Client: Which surface does the binder cover? The target is a heavy-metal-associated domain-containing protein from Verrucomicrobiota, possibly just one domain of it.

Target sequence: MMIEIEVYAPGLRAESRLLELRGQMDLIPQVRYKVDTHHELVYFELDEPTEVSMKDVMEVFTNIGLQPRLVGQVPEELV

Starting nanobody: QVQLQESGGGLVQAGGSLRLSCAASGNIDSFIAMGWYRQAPGKEREFVAAISRGGSTNYADSVKGRFTISRDNAKNTVYLQMNSLKPEDTAVYYCASPIPLYWGQGTQVTVSS

The two are predicted to dock like this:
């Protein structure tokens, strides 16, 4: 079972921002992620049960200076 | 206000072992994960290992089977057991926590041939 999250983060395709994203995400083994650099999207996959909240997911981006937007609704597992 | 302090580095002969420790100023259960990066002179920072609050682990391919990350909540500490060390493992090892990314000051590991 897994929870899927898609985040749009304008500005992410800048190389410095991609490196900052990777630097945080590699430390979080409970989360798998894929980056669509061209469309500036990140897809997250979380196993259930998850230690990761929606706040954690969004903070990955705000902490590197981006304004992320969730694509779709907040998954109930993360409310 | 996360404070991370590494220890356990030193000089070791190839094939030897070291155990690094990372003491955190706060309760390590408050971090969703903790881990290690390393940086050799003239090279970019390289991910080494991470452990989640729930105990899931991730390792760089270059260290799988040789290094083991673990945590001890009672001691508020994360450990990196490094076995079968190679000269290529020579680097400053940094303890780190994500969200936001914090780093300790680093501990030098030198592996002689």
């Amino acid at each position: 079972m897994m929870i899927e999250i898609e985040v749009y983060a304008p500005g992410l395709r800048a190389e410095s921002r991609l490196l900052e994203l990777r630097g945080q995400m590699d430390l979080i083994p409970q989360v798998r992620y894929k980056v669509d650099t061209h469309h500036e999207l990140v897809y997250f996959e979380l196993d259930e049960p998850t230690e990761v909240s929606m706040k954690d997911v969004m903070e990955v981006f705000t902490n590197i200076g981006l304004q992320p937007r969730l694509v779709g609704q907040v998954p109930e597992e993360l409310v | 206000q996360v404070q991370l302090q590494e220890s356990g580095g030193g000089l070791v002969q190839a094939g030897g072992s070291l155990r690094l420790s990372c003491a955190a100023s706060g309760n390590i259960d408050s971090f969703i994960a903790m881990g290690w990066y390393r940086q050799a002179p003239g090279k970019e920072r390289e991910f080494v290992a991470a452990i989640s609050r729930g105990g899931s682990t991730n390792y760089a391919d270059s260290v799988k089977g040789r290094f083991t990350i673990s945590r001890d909540n009672a001691k508020n500490t994360v450990y990196l057991q490094m076995n079968s060390l190679k000269p290529e493992d020579t680097a400053v090892y940094y303890c780190a926590s994500p969200i936001p990314l914090y780093w300790g000051q680093g501990t030098q590991v030198t592996v002689s041939s």

Consultant: It covers the target's helical residues G23, Q24, D26 and L27, the loop I28 to Q30, E51 in another loop, and a helical stretch from D56 to N63. Numbering is sequential along each chain, not an antibody scheme. Every structure and outcome here is computed, with no measurements behind it.

Client: Each step alters the working design, the nanobody's best version so far. What does A33S + L101Y do?

Consultant: By the model, it makes binding more likely, so both swaps stay. In CDR1, A33 only grazes the target, whereas serine hydrogen-bonds to the backbone of target L27. In CDR3, tyrosine rests against target Q24 and N63, where leucine made little contact. Either swap could explain the gain.

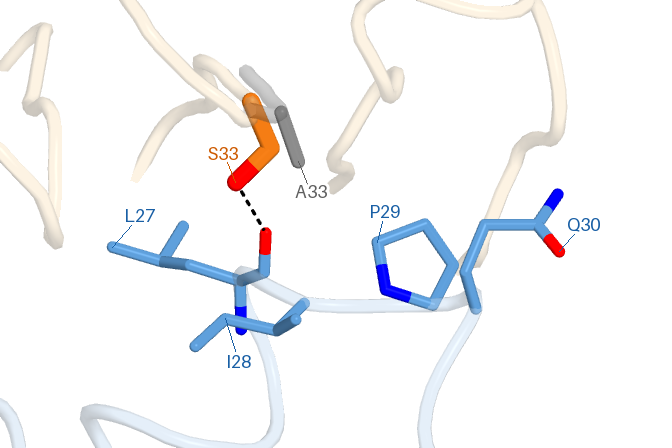
A33S beside target L27 to Q30, with the old side chain gray, the new one orange and target residues blue. Throughout, dashed lines are the polar contacts of just the one model drawn; the text counts only contacts that most of the models share.

Client: And S52Y + N58D, in CDR2?

Consultant: That variant is far less likely to bind, and the model cannot place it reliably. S52 hydrogen-bonds to target E51, and N58 to the backbone of target D26. Tyrosine may be too bulky, while aspartate cannot donate that bond and brings negative charge toward an acidic residue.

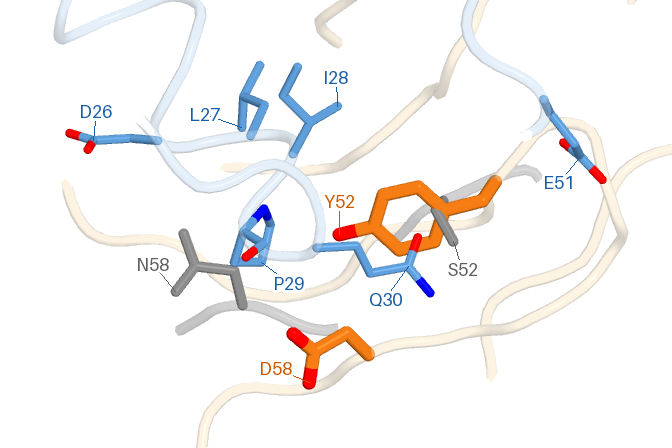
S52Y + N58D with target D26 to Q30 and E51.

Client: What about P98V + Y101W, in CDR3?

Consultant: Predicted binding becomes far less likely. Valine keeps proline's contacts with target L27 and I28 but loses the backbone hydrogen bond to target N63. Tryptophan retains target Q24 and also leaves N63, so that lost attachment may matter.

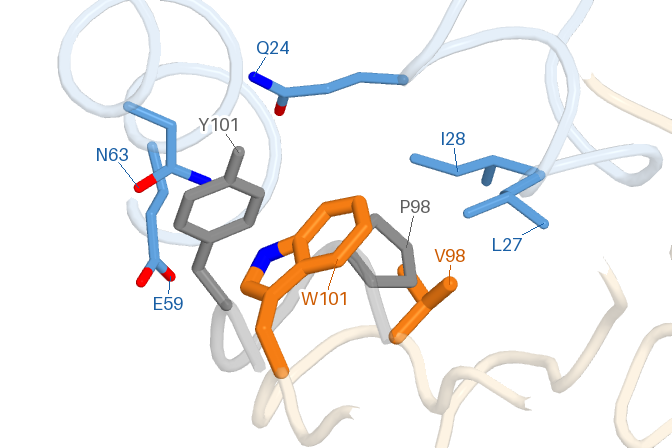
P98V + Y101W with target Q24, L27, I28 and N63.

Client: How does A50G + R53Y fare, in CDR2?

Consultant: The model finds it much less likely to bind and offers no dependable pose. Glycine removes the methyl group lying against target L27, and tyrosine may not preserve R53's hydrogen bond to the backbone of target E51.

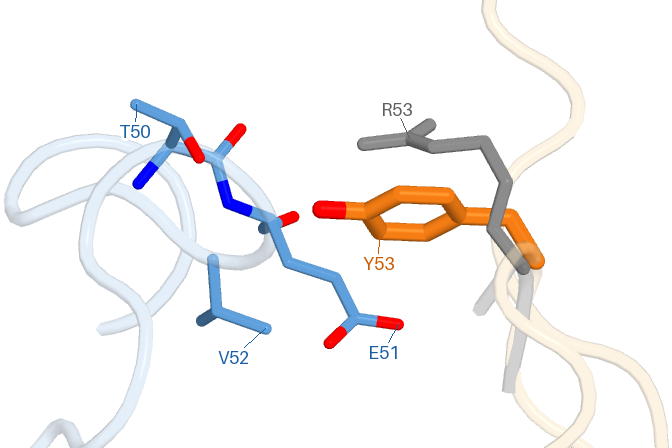
R53Y laid onto the earlier design's pose, near target T50, E51 and V52.

Client: And S52G + G54R, in the same loop?

Consultant: This pair is more likely to bind, by the model, and joins the working design. Glycine gives up serine's contact with target P29 and hydrogen bond to target E51. Arginine keeps G54's backbone bond to E51 and also lies against that residue. Positive charge plausibly suits the acidic neighbor, though no salt bridge appears.

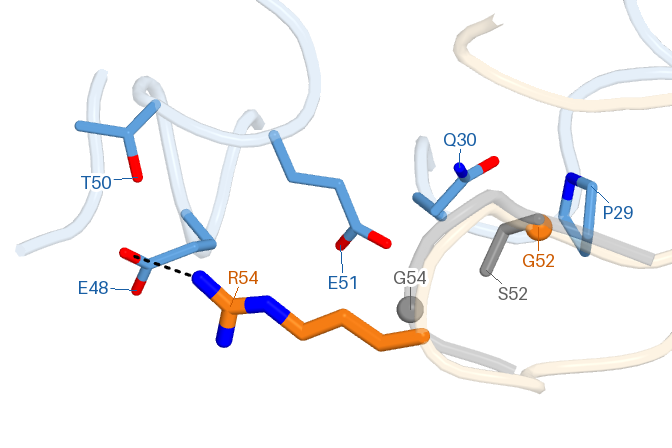
S52G + G54R with target P29, Q30, T50 and E51.

Client: What happens with S33V + S56K?

Consultant: Binding is far less likely in the model, with no trustworthy placement. Valine lacks the hydroxyl that bonds to the backbone of target L27. CDR2's S56 only skims target P29 and Q30, so lysine's part is unclear.

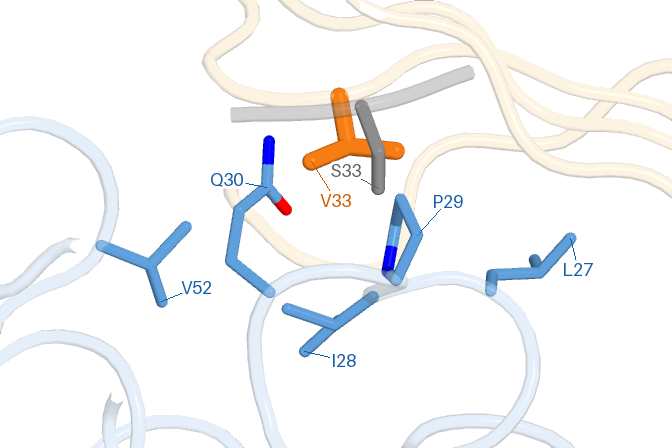
S33V beside target L27 to Q30.

Client: And G35S + Y101R?

Consultant: The predicted chance of binding falls sharply, and the pose is uncertain. CDR1's G35 sits close to target L27, perhaps leaving no room for a side chain. Arginine replaces the ring resting on target Q24 and N63 with a flexible, charged group.

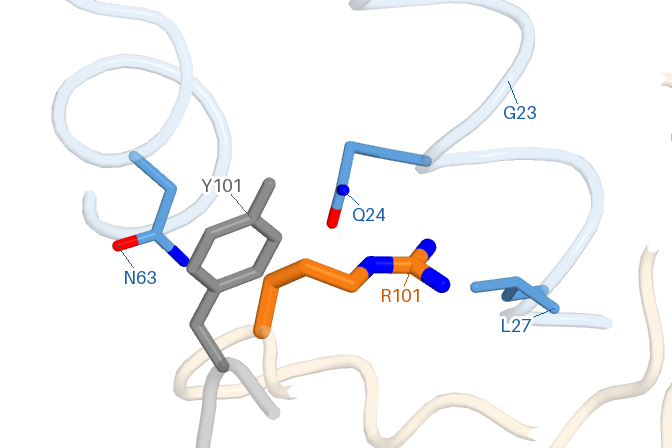
Y101R laid onto the earlier design's pose, near target Q24, L27 and N63.

Client: What of S33I + P98D?

Consultant: By the model it is far less likely to bind, with no settled pose. Isoleucine cannot make serine's hydrogen bond, and aspartate would put charge where proline meets the target's hydrophobic L27 and I28.

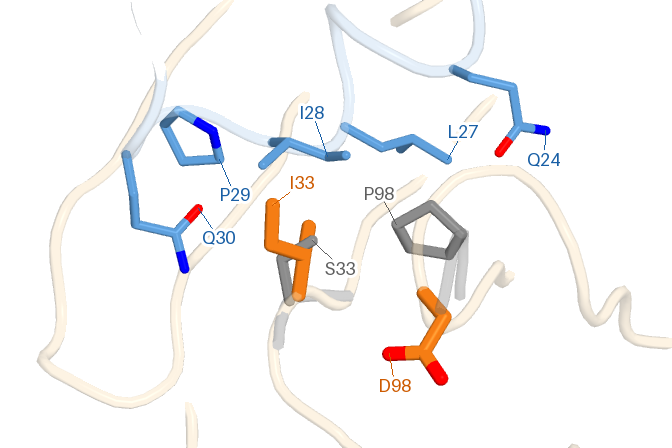
S33I + P98D laid onto the earlier design's pose, near target L27 to Q30.

Client: How about A50T + G52L?

Consultant: The model makes binding much less likely. Threonine adds a hydrogen bond to the backbone of target L27, and leucine presses on target P29 and Q30, which glycine hardly reached. However, binder I32 loses target I28 and Q30, and binder N58 loses its bond to target D26. The added bulk seems to displace the neighbors.

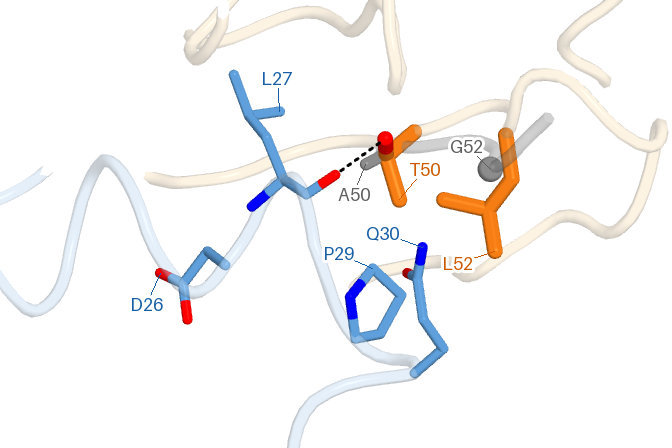
A50T + G52L with target D26, L27, P29 and Q30.

Client: And S33Q + R54F?

Consultant: It comes out far less likely to bind, without a reliable modelled position. Glutamine is polar but may be too long to copy serine's bond to target L27. Phenylalanine removes the positive charge beside target E51.

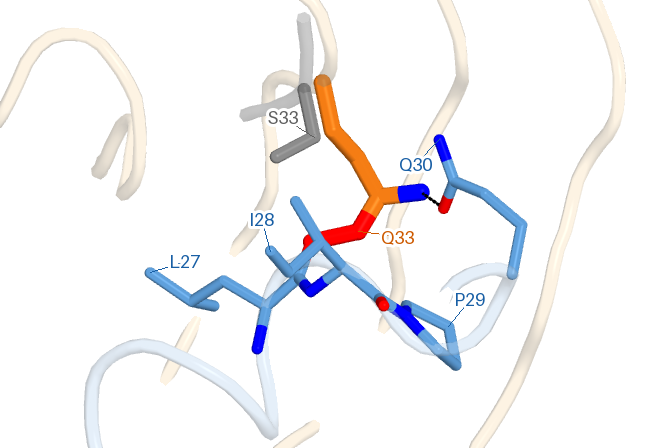
S33Q beside target L27 to Q30.

Client: What does S33A + A50K give?

Consultant: A design much less likely to bind, by the model. Alanine drops the hydrogen bond to target L27. Lysine keeps contact with L27 and bonds to the backbone of target D26, but binder F47 leaves D26 and binder I32 leaves target I28 and Q30. Crowding is again plausible.

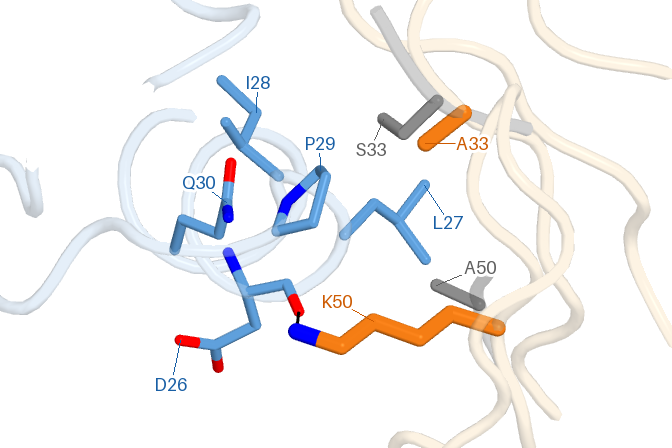
S33A + A50K with target D26 to Q30.

Client: And S30N + I99V?

Consultant: The model rates this more likely to bind, and both swaps carry forward. Binder position 30, in CDR1, has no lasting target contact either way. In CDR3, valine keeps isoleucine's contacts with target D56 and E59 but loses V60. These contacts do not explain the gain.

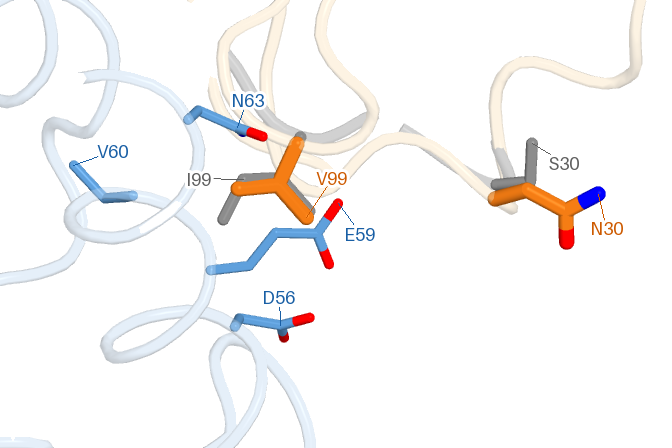
S30N + I99V, with target D56, E59, V60 and N63 drawn.

Client: What about I32P + P100W?

Consultant: Binding looks far less likely, and no convincing pose is predicted. CDR1's I32 nestles against target I28, V52 and D56 and makes a backbone hydrogen bond to target Q30. Proline has no backbone NH and could disturb that arrangement. Tryptophan adds bulk in CDR3, where P100 merely brushes target E59.

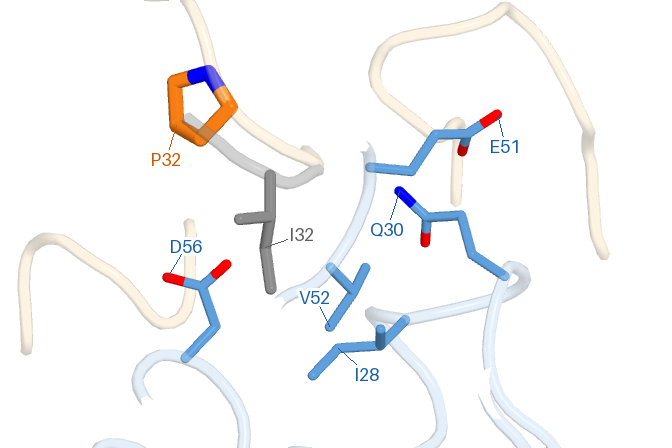
I32P laid onto the earlier design's pose, near target I28, Q30, V52 and D56.

Client: And G35L + N58L?

Consultant: The model cannot position this variant with confidence and finds it far less likely to bind. The first leucine may crowd target L27, and the second cannot make asparagine's hydrogen bond to the backbone of target D26.

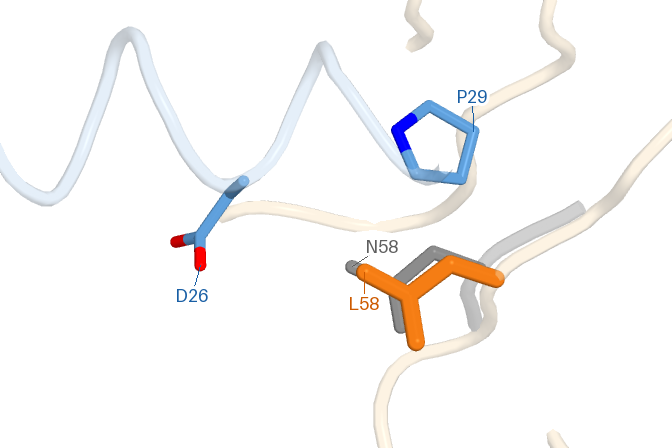
N58L laid onto the earlier design's pose, near target D26 and P29.

Client: How does R54G + Y101P do?

Consultant: It is less likely to bind, by the model. Glycine makes a backbone bond to target E51 but lacks arginine's side-chain contact. Proline keeps target N63 and loses Q24, while binder P98's bond to N63 disappears.

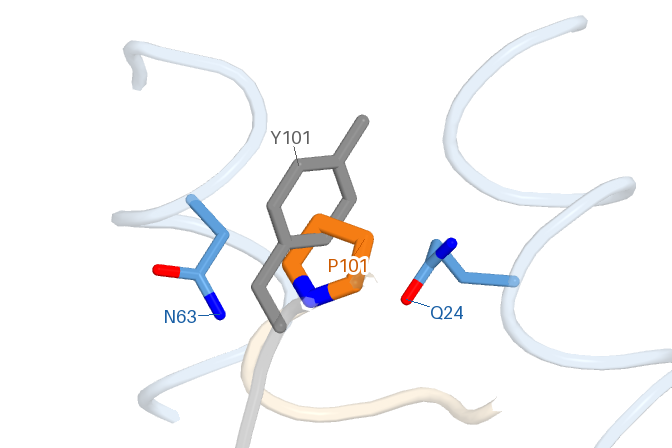
Y101P with target Q24 and N63.

Client: And R54Y + Y101V?

Consultant: Predicted binding is less likely here too. Tyrosine still lies against target E51, though without arginine's charge, and valine touches target N63 but not Q24. Either change could be responsible.

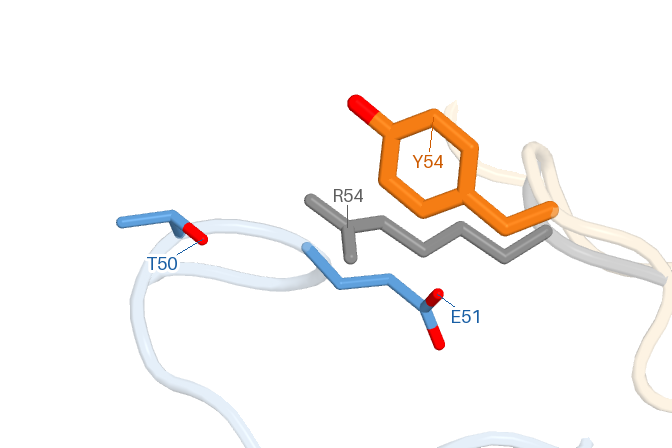
R54Y with target T50 and E51.

Client: What follows from G35S + V99H?

Consultant: The modelled likelihood of binding drops steeply, leaving the pose unresolved. Serine again adds a side chain near target L27, and histidine may fit less well than compact valine against target D56 and E59.

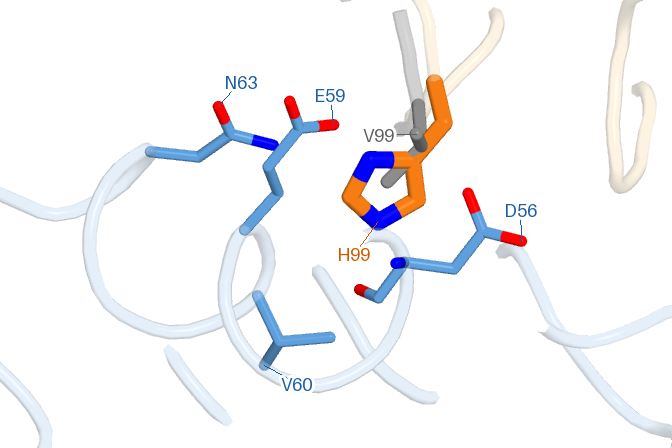
V99H with target D56, E59, V60 and N63.

Client: And V99K + Y101Q?

Consultant: By the model, far less likely to bind. Lysine forms salt bridges where valine simply touched target D56 and E59, but glutamine holds neither of tyrosine's partners, target Q24 and N63. Any benefit from pairing charges appears outweighed.

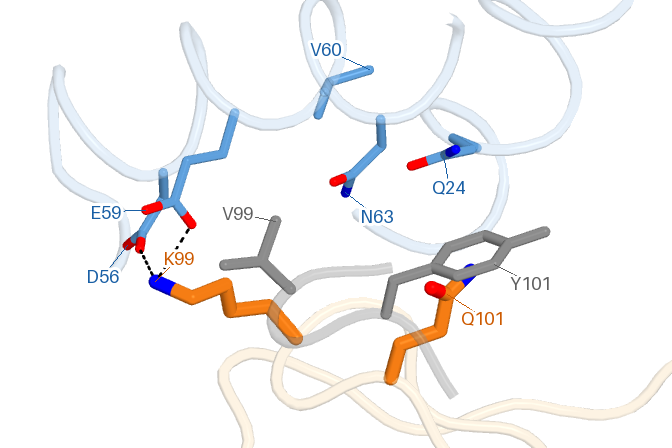
V99K + Y101Q with target Q24, D56, E59 and N63.

Client: What about P98Y + Y101T?

Consultant: The model judges it much less likely to bind. The new tyrosine keeps target L27 and I28 and hydrogen-bonds to target Q24, but loses proline's bond to target N63. Threonine has no stable contact. Binder I32 also leaves target I28 and V52, and framework Y37 loses its bond to target G23, suggesting a shifted fit.

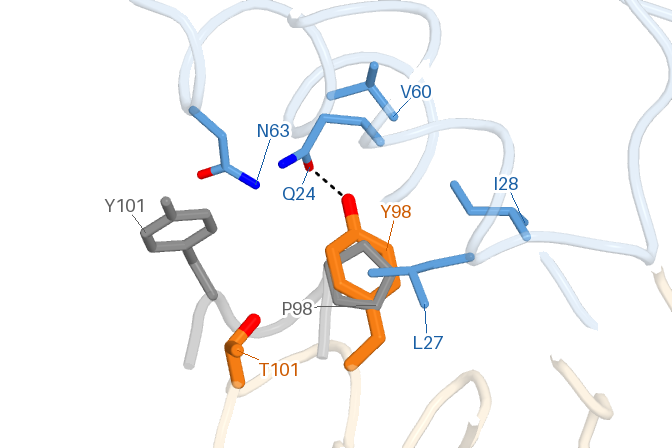
P98Y + Y101T with target Q24, L27, I28 and N63.

Client: Which design is best overall?

Consultant: The one carrying S30N + A33S + S52G + G54R + I99V + L101Y. By the model, it is far more likely to bind than the start, with a confidently predicted interface.

Final sequence: QVQLQESGGGLVQAGGSLRLSCAASGNIDNFISMGWYRQAPGKEREFVAAIGRRGSTNYADSVKGRFTISRDNAKNTVYLQMNSLKPEDTAVYYCASPVPYYWGQGTQVTVSS

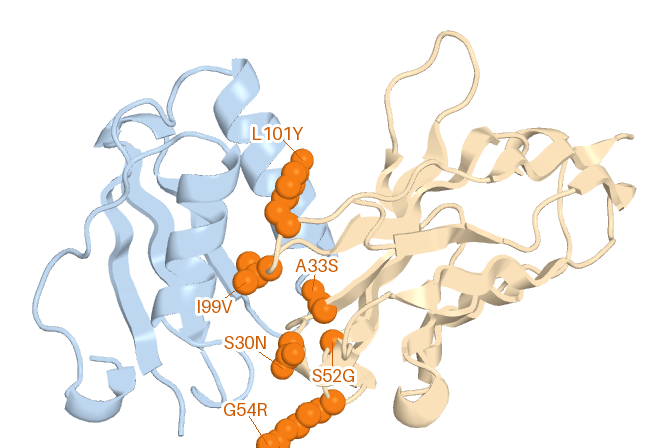
The whole final complex, with the target pale blue, the binder pale orange and side chains that differ from the start as orange spheres.

Client: So what does this target want from a binder?

Consultant: The predictions favor a close hydrophobic fit around target L27 and I28, supplied by binder I32, Y37, F47, A50 and P98. Around it, binder S33, Y37, R53 and N58 donate hydrogen bonds to the target's backbone. They also favor arginine at binder position 54 beside target E51, a compact hydrophobic residue at 99 against target D56 and E59, and tyrosine at 101 spanning target Q24 and N63.

They disfavor enlarging binder positions 33, 35, 50 and 52, replacing P98, or gaining new contacts at the expense of existing ones. Because swaps come in pairs, each single-position preference remains an inference.